# Designing a nanobody against an SMI1/KNR4 family protein

The target is an SMI1/KNR4 family protein from Bacillales.

Target sequence: MIFEKISFYPGKITYEDFDIDINKPLDFEDDGLKEDMFKVQYPDNFILDIGWYSGVNKFNIYIIKDFDWDNPIKKTECDLVDLYSKTETYAVYIRDLLSN

Starting nanobody, numbered sequentially along the chain: EVQLVESGGGLVQPGGSLRLSCAASGRGFSIEYMGWFRQAPGKGRELVASISSEVGVTYYPDSVEGRFTISRDNAKRMVYLQMNSLRAEDTAVYYCAAVVRIRGRIPSAYWGQGTQVTVSS

Folding the sequences together gives this model.
């Protein structure tokens, strides 16, 4: 699992369908590249949401509150090479928010 | 198109219980999260319970934790809110919400029309 060394505490992984080979160049036709790849549900109704969007050929990482994808708390786009580090940054960001 | 219909609201005495139900209908979508929100007169809409569809992880704010329980029946596309030990401050219109995914789009939240819960002597 690509994120196995990242702590998502106090969130809980609620969806994980990350079925791509990260050691090979991305094939944009790969069925594993999809909008619903990884989700973590947190207290206070925060959600970390990661997926691939073929319109821009990028991963998108969202922090969402109260189900409002139209107005995310944070959002970024990235290539595979940056995905791990940006995901870790976002997980830390949510943890810090919840710690006050 | 996704349609959510709430039921089960009503008038109840303090300390009483109610069970709210929400039915999701429509086709061409998957539900990722469901939740119950409430809105008292003159106030914003606030979350009172949420549940993830696949894993069943739940979250509650402190104001209702221990008193309210969200549950779901995936086969019936239903979500429920069991409300116990009701208080006057729980009086509000209760809305069901569902986060759905349609291929090629970001997730979207859909809302029911609401069901009134009134806690009064």
């Amino acid at each position: 699992m690509i994120f196995e060394k990242i702590s998502f505490y106090p969130g809980k992984i609620t969806y994980e369908d990350f079925d791509i080979d990260i050691n090979k160049p991305l094939d944009f036709e790969d069925d594993g590249l999809k909008e619903d790849m990884f989700k973590v549900q947190y207290p206070d109704n925060f959600i970390l949401d990661i997926g691939w969007y073929s319109g821009v050929n990028k991963f998108n990482i969202y922090i969402i509150k109260d189900f409002d994808w139209d107005n995310p708390i944070k959002k970024t786009e990235c290539d595979l090479v940056d995905l791990y580090s940006k995901t870790e940054t976002y997980a830390v960001y949510i943890r810090d928010l919840l710690s006050n | 198109e996704v349609q959510l219909v709430e039921s089960g609201g009503g008038l109840v005495q303090p300390g009483g219980s109610l069970r709210l139900s929400c039915a999701a209908s429509g086709r061409g979508f998957s539900i990722e999260y469901m939740g119950w929100f409430r809105q008292a007169p003159g106030k914003g809409r606030e979350l009172v319970a949420s549940i993830s569809s696949e894993v069943g992880v739940t979250y509650y704010p402190d104001s209702v934790e221990g008193r309210f329980t969200i549950s779901r029946d995936n086969a019936k596309r239903m979500v429920y809110l069991q409300m116990n030990s009701l208080r006057a401050e729980d009086t509000a219109v209760y809305y069901c919400a569902a986060v759905v995914r349609i291929r090629g789009r970001i997730p979207s939240a859909y809302w029911g029309q609401g069901t009134q819960v009134t806690v009064s002597s």

All structures and outcomes here are model predictions, untested by experiment.

## CDR2 and the target strand around Q41

Problem: Do E54Y and Y59F together weaken or strengthen the nanobody's binding?

Solution: They strengthen predicted binding greatly, and this variant becomes the working design. In CDR2, Y54 rests against target Y15 as the glutamate did, now pairing two aromatics. F59 gives up a hydrogen bond to the target Q41 backbone but keeps contact with Q41, Y42 and P43 and adds K12. Better nonpolar packing may explain the gain, though neither substitution is isolated.

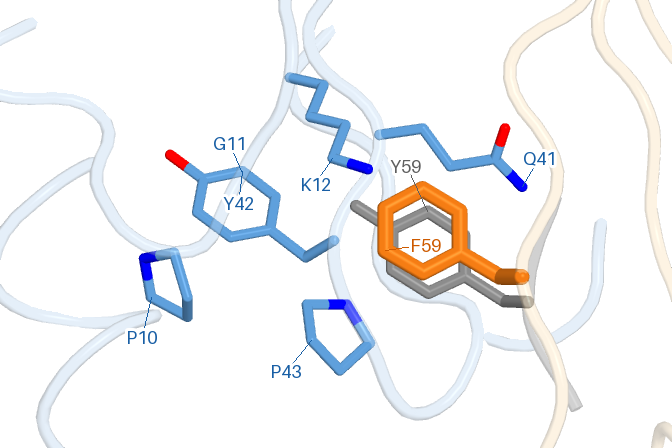
Y59F beside target K12, Q41, Y42 and P43, with the old side chain gray, the new one orange and target residues blue. Only one of the repeated predictions is pictured each time, with dashes for its possible hydrogen bonds; the description keeps to bonds found in a majority of the models.

Problem: Is there any binding benefit from G35S with F59S?

Solution: None; the pair is a large predicted liability. Binder S35, in CDR1, sits closer against target F67, but binder A97 loses that contact. S59 only grazes target Q41, so the loss of the ring's broad footprint is a plausible cause.

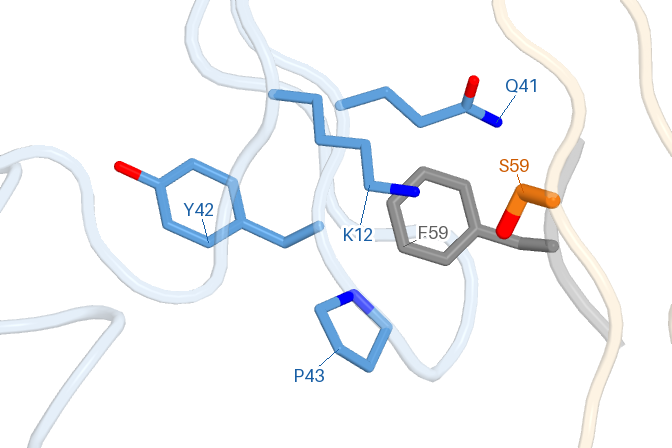
F59S near target K12, Q41, Y42 and P43.

Problem: Do S50E and R105G compromise binding relative to the working design?

Solution: Yes, severely, in the prediction. The variant has no reliable binding pose, so its contacts cannot explain why. Beforehand, S50 in CDR2 hydrogen-bonds to target Q41, while R105 in CDR3 only brushes target E35 and Y53.

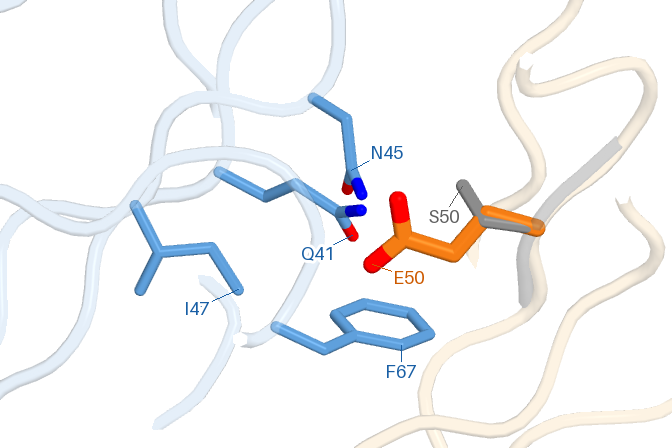
S50E laid onto the earlier pose, near target Q41, N45, I47 and F67.

## The loops around target T14, F67 and W69

Problem: What is the verdict on Y33G with G104L?

Solution: Highly detrimental, as modelled. Y33 in CDR1 hydrogen-bonds to target T14 and also contacts K39, Q41, I47 and F67. Glycine leaves only a faint touch on F67, and binder S50 loses its bond to target Q41. L104 in CDR3 stays marginal at target E35, making the missing tyrosine the likelier cause.

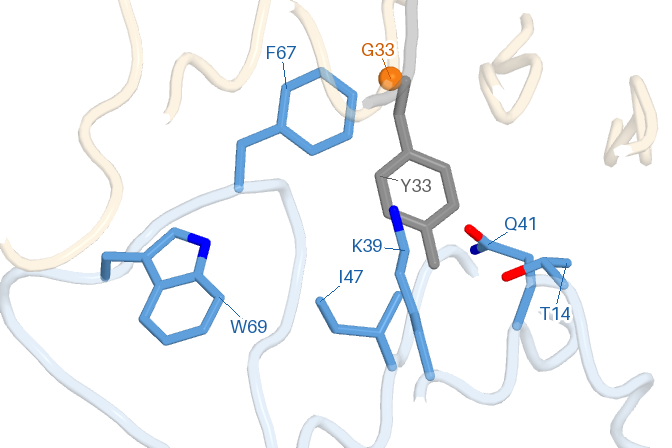
Y33G among target T14, K39, Q41, I47 and F67.

Problem: Is the variant with F59Y, V99Y and I106Y a gain, a loss or neutral?

Solution: A large predicted loss. In the working design's CDR3, V99 lies against target F67 and W69, and I106 against Y53 and W69. With the three tyrosines, no dependable pose emerges. Crowding is conceivable, but there are no contacts to confirm it.

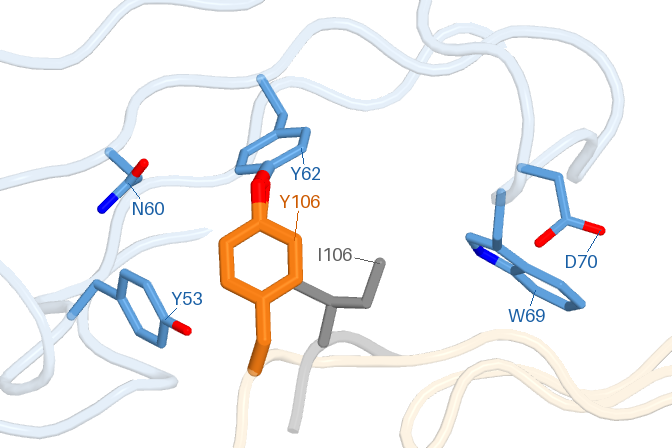
I106Y near target Y53, Y62, W69 and D70.

Problem: What would you expect S52R and Y54F to do to binding strength?

Solution: Probably weaken it a great deal. R52 leaves target T14 for Y15 and forms a salt bridge with D36, but approaches the like-charged K39. F54 loses target Y15, and binder Y33 loses target T14 and Q41. The long arginine may disrupt more than its salt bridge repays.

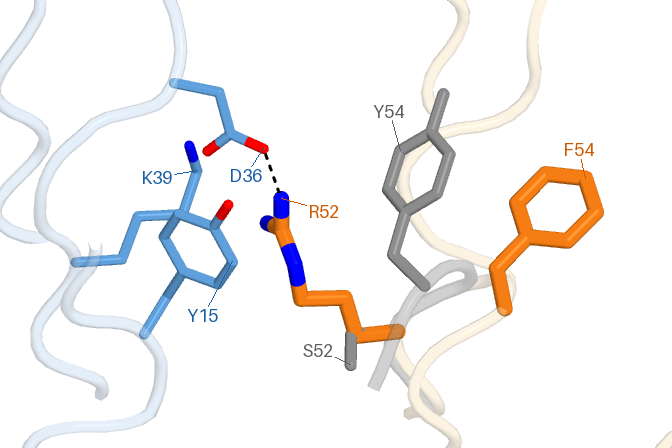
S52R and Y54F near target Y15, D36 and K39, with the old binder laid onto the new pose.

Problem: Do V55K, G56D and I106Y weaken or strengthen binding?

Solution: They are predicted to strengthen it, and all three enter the working design. K55 drops valine's contact with target T14, which binder Y54 now reaches, and position 56 still makes no lasting contact. Y106 keeps target W69, trades Y53 for Y62 and hydrogen-bonds to D70. A ring with a polar tip suits this aromatic and acidic patch, although the credit may be shared.

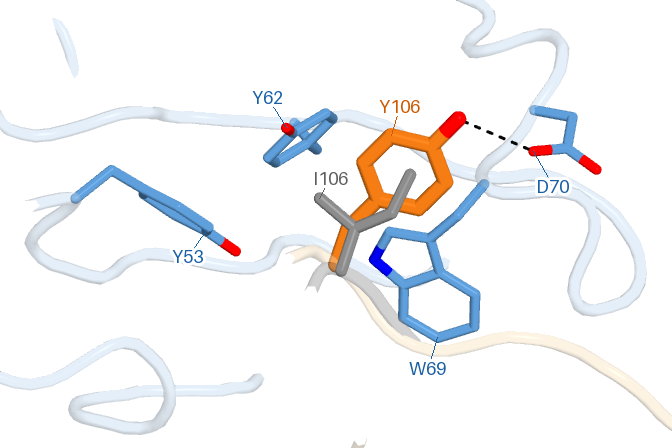
I106Y among target Y53, Y62, W69 and D70.

## Around target Y15, K39 and Q41

Problem: Do E32Q and S50L bring any binding benefit?

Solution: No, they are a predicted liability. Q32 in CDR1 replaces a repulsion from target D36 with a hydrogen bond, but forfeits the salt bridge to K39. L50 exchanges its hydrogen bond for packing against target Q41 and F67. Binder Y33 loses target Q41, I47 and F67, suggesting that leucine intrudes on its space.

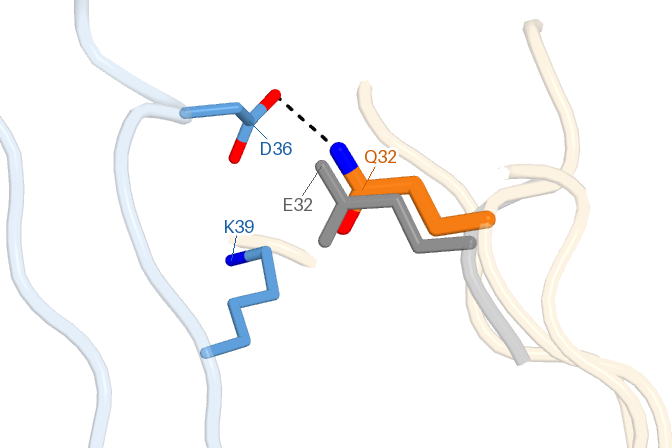
E32Q beside target D36 and K39.

Problem: Do S52H and G104Y compromise binding?

Solution: Yes, the model has it falling sharply. Like arginine earlier, H52 moves from target T14 to Y15, and binder Y33 loses target Q41, this time along with I47 and F67. Y104 also loses glycine's backbone hydrogen bond to target E35. Either site may lack room for a ring.

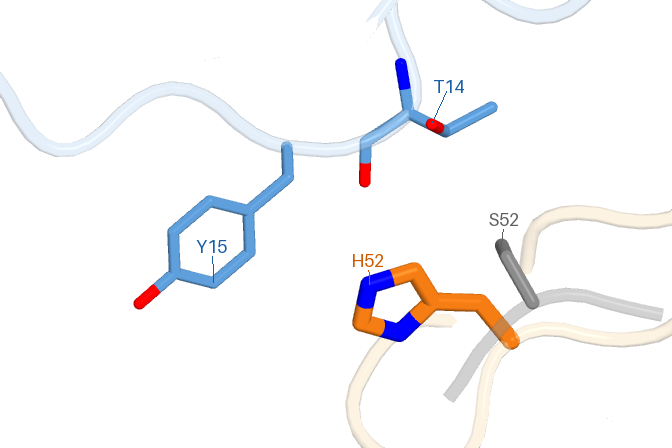
S52H beside target T14 and Y15.

Problem: What is the verdict on Y33I, S50E and V57I?

Solution: Very detrimental to predicted binding. I33 only skims target I47 and F67 and cannot hydrogen-bond to T14. E50 touches target Q41 without serine's hydrogen bond, while I57 preserves valine's contacts with target K12 and T14. The damage probably comes from position 33, 50 or both.

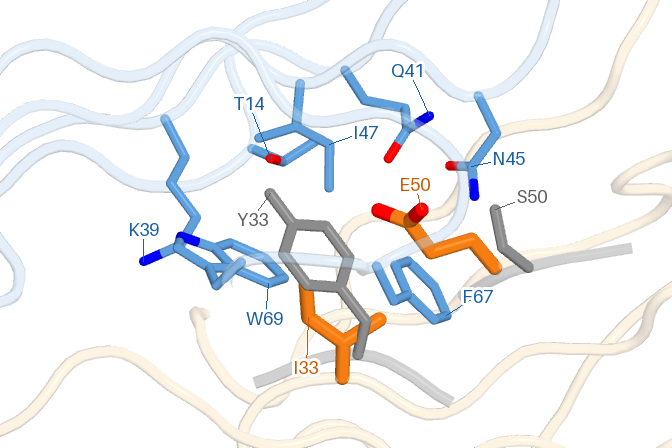
Y33I and S50E near target T14, Q41, I47 and F67.

Problem: Would you label Y54L with F59Y a gain, a loss or neutral?

Solution: A loss, and a large one by prediction. L54 keeps target Y15 but no longer reaches T14. Y59 holds target P43 and hydrogen-bonds to the D44 backbone, while leaving K12, Q41 and Y42. Both footprints shrink, and this variant cannot show which matters more.

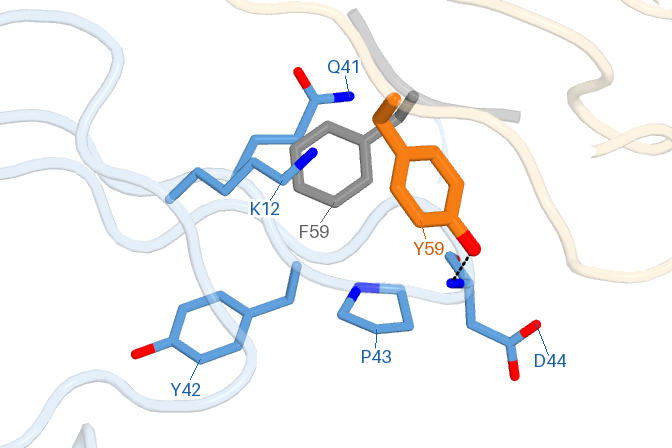
F59Y near target K12, Q41, Y42, P43 and D44.

Problem: What should S50G and P107G do to binding strength, if anything?

Solution: Probably weaken it substantially. G50 has no side chain to bond with target Q41. In CDR3, G107 swaps proline's packing against target W69 for a hydrogen bond between backbones. The salt bridge from binder E32 to target K39 also disappears. Two new glycines may leave the loops too flexible.

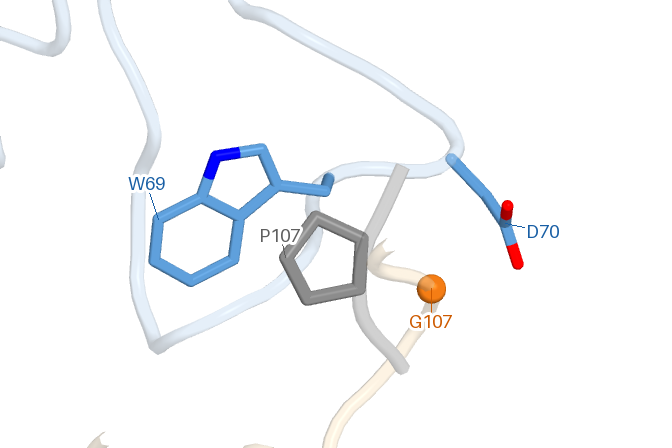
P107G near target W69 and D70, with the old binder laid onto the new pose.

Problem: Do E32A, S52L and F59I weaken or strengthen binding?

Solution: They weaken computed binding markedly. A32 cannot form the salt bridge to target K39, and I59 retains only target Q41. L52 shifts to target Y15 and K39, and binder Y33 loses target T14 and Q41. Once again, enlarging position 52 coincides with an unsettled Y33, though all three substitutions could contribute.

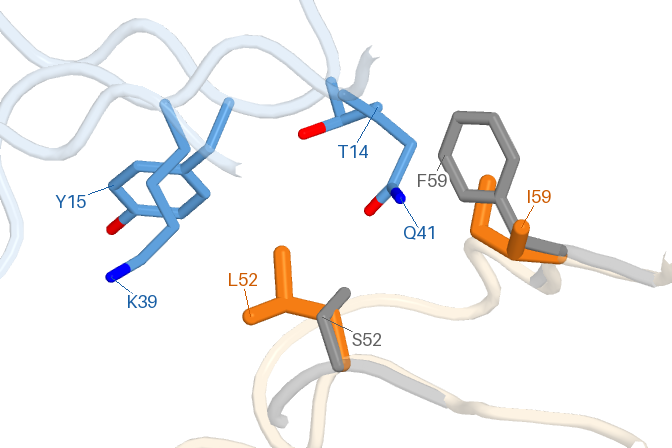
F59I and S52L near target T14, Y15, K39 and Q41, with the old binder laid onto the new pose.

## The flanks at target P43, D36 and W69

Problem: Is there any binding benefit from F59Y with Y106V?

Solution: No predicted benefit and no harm, so the working design stays. Y59 again contacts target P43 and the D44 backbone. V106 loses the bond to target D70 but nestles against Y53, Y62 and W69. Both seem tolerable, unless their effects cancel, which casts suspicion on Y54L in the earlier pairing with F59Y.

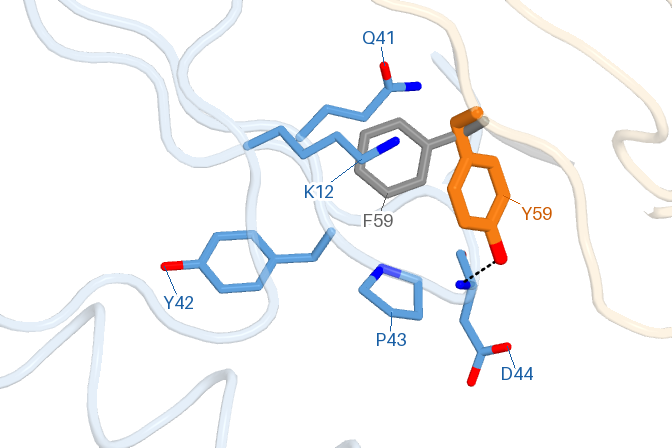
F59Y beside target Q41, Y42, P43 and D44.

Problem: Do E32W, F59S and Y106F compromise binding?

Solution: Yes, heavily, according to the model. The whole pose shifts. W32 makes no lasting contact, S59 touches target T14 in place of the patch around P43, and F106 leaves target Y62, W69 and D70 for Y53 and K75. Giving up a salt bridge, a ring and a hydrogen bond at once may unseat the nanobody.

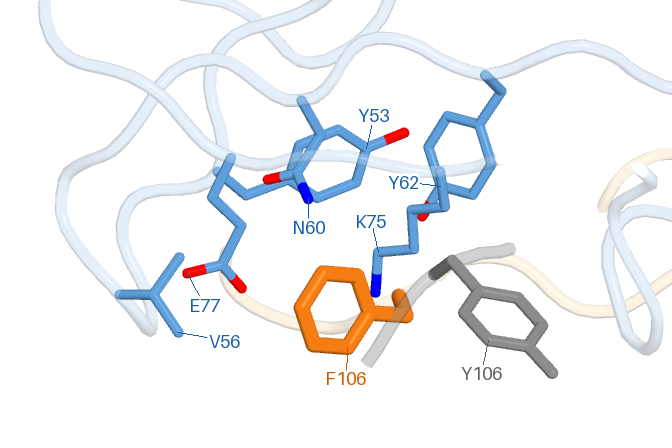
Y106F near target Y53, Y62 and K75, with the old binder laid onto the new pose.

Problem: What is the verdict on S30R with S108T?

Solution: Beneficial in the prediction, and both join the working design. Where serine made no steady contact, R30 in CDR1 forms a salt bridge with target D36. Position 108 in CDR3 stays off the target, but nearby binder R105 gains a salt bridge to target D70. Matching these acidic residues with positive charge is a plausible explanation.

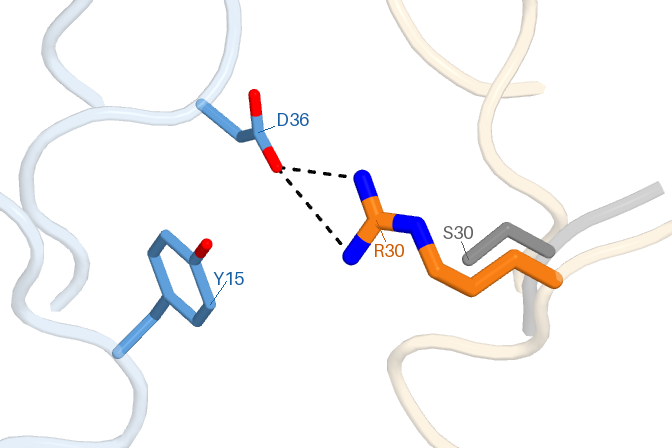
S30R beside target Y15 and D36.

Problem: Is T58G with P107I a gain, a loss or neutral?

Solution: A large modelled loss. G58 in CDR2 gives up only a glancing contact with target K12, and I107 still touches target W69, so local contacts explain little. Elsewhere, binder E32 loses its salt bridge to target K39, and binder Y33 and Y54 lose packing against target T14. Altered loop shape may be responsible.

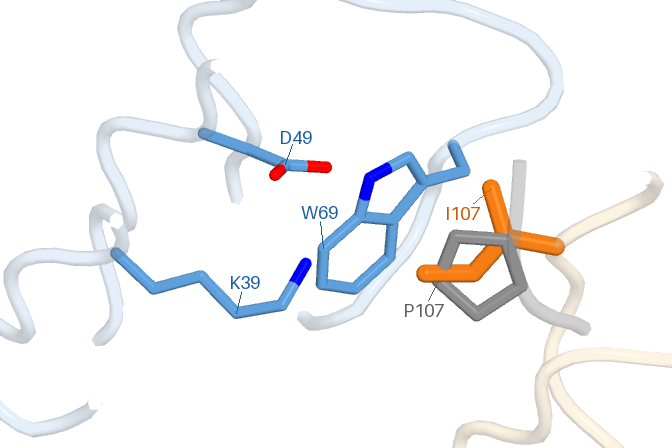
P107I near target K39, D49 and W69.

Problem: What would you expect from Y33A with G104H?

Solution: Probably much weaker binding. A33 keeps none of tyrosine's contacts, and H104 loses the backbone hydrogen bond to target E35. A new bond from binder S52 to the target T14 backbone apparently cannot compensate.

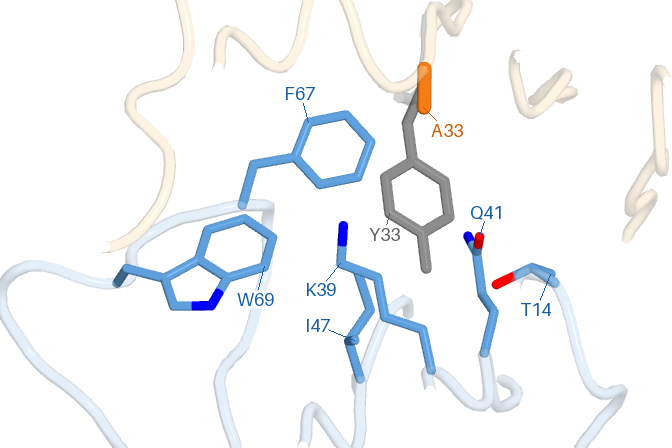
Y33A among target T14, K39, Q41, I47 and F67.

## The whole interface

The best design overall carries S30R, E54Y, V55K, G56D, Y59F, I106Y and S108T. It has a confidently modelled interface and is predicted to bind far better than the starting nanobody.

Final sequence: EVQLVESGGGLVQPGGSLRLSCAASGRGFRIEYMGWFRQAPGKGRELVASISSYKDVTFYPDSVEGRFTISRDNAKRMVYLQMNSLRAEDTAVYYCAAVVRIRGRYPTAYWGQGTQVTVSS

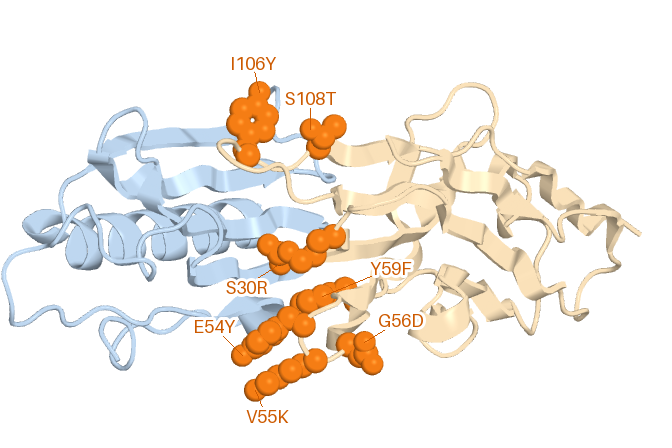
The final complex, with the target pale blue, the binder pale orange and side chains that differ from the start as orange spheres.

What does this target want? Because the substitutions come in groups, each preference is an inference. At the center, the predictions favor binder Y33, whose ring spans target K39, Q41, I47 and F67 and whose hydroxyl can bond to T14. Beside it they favor small serines at binder positions 50 and 52, against target Q41 and T14.

Around that center, they favor tyrosine at binder 54 against target T14 and Y15, and an aromatic ring at binder 59 by target P43. Target F67 and W69 are covered by nonpolar binder residues, including F37, V99 and P107. Binder 106 suits tyrosine, which reaches target D70, though valine appears tolerable. The favored charge pairs are binder R30 with target D36, binder E32 with target K39, and binder R105 with target D70.

The predictions argue against shrinking binder Y33, enlarging S50, S52 or G104, removing the ring at 59, or replacing E32 or P107. Every variant that does so fares worse, even when it makes new contacts elsewhere.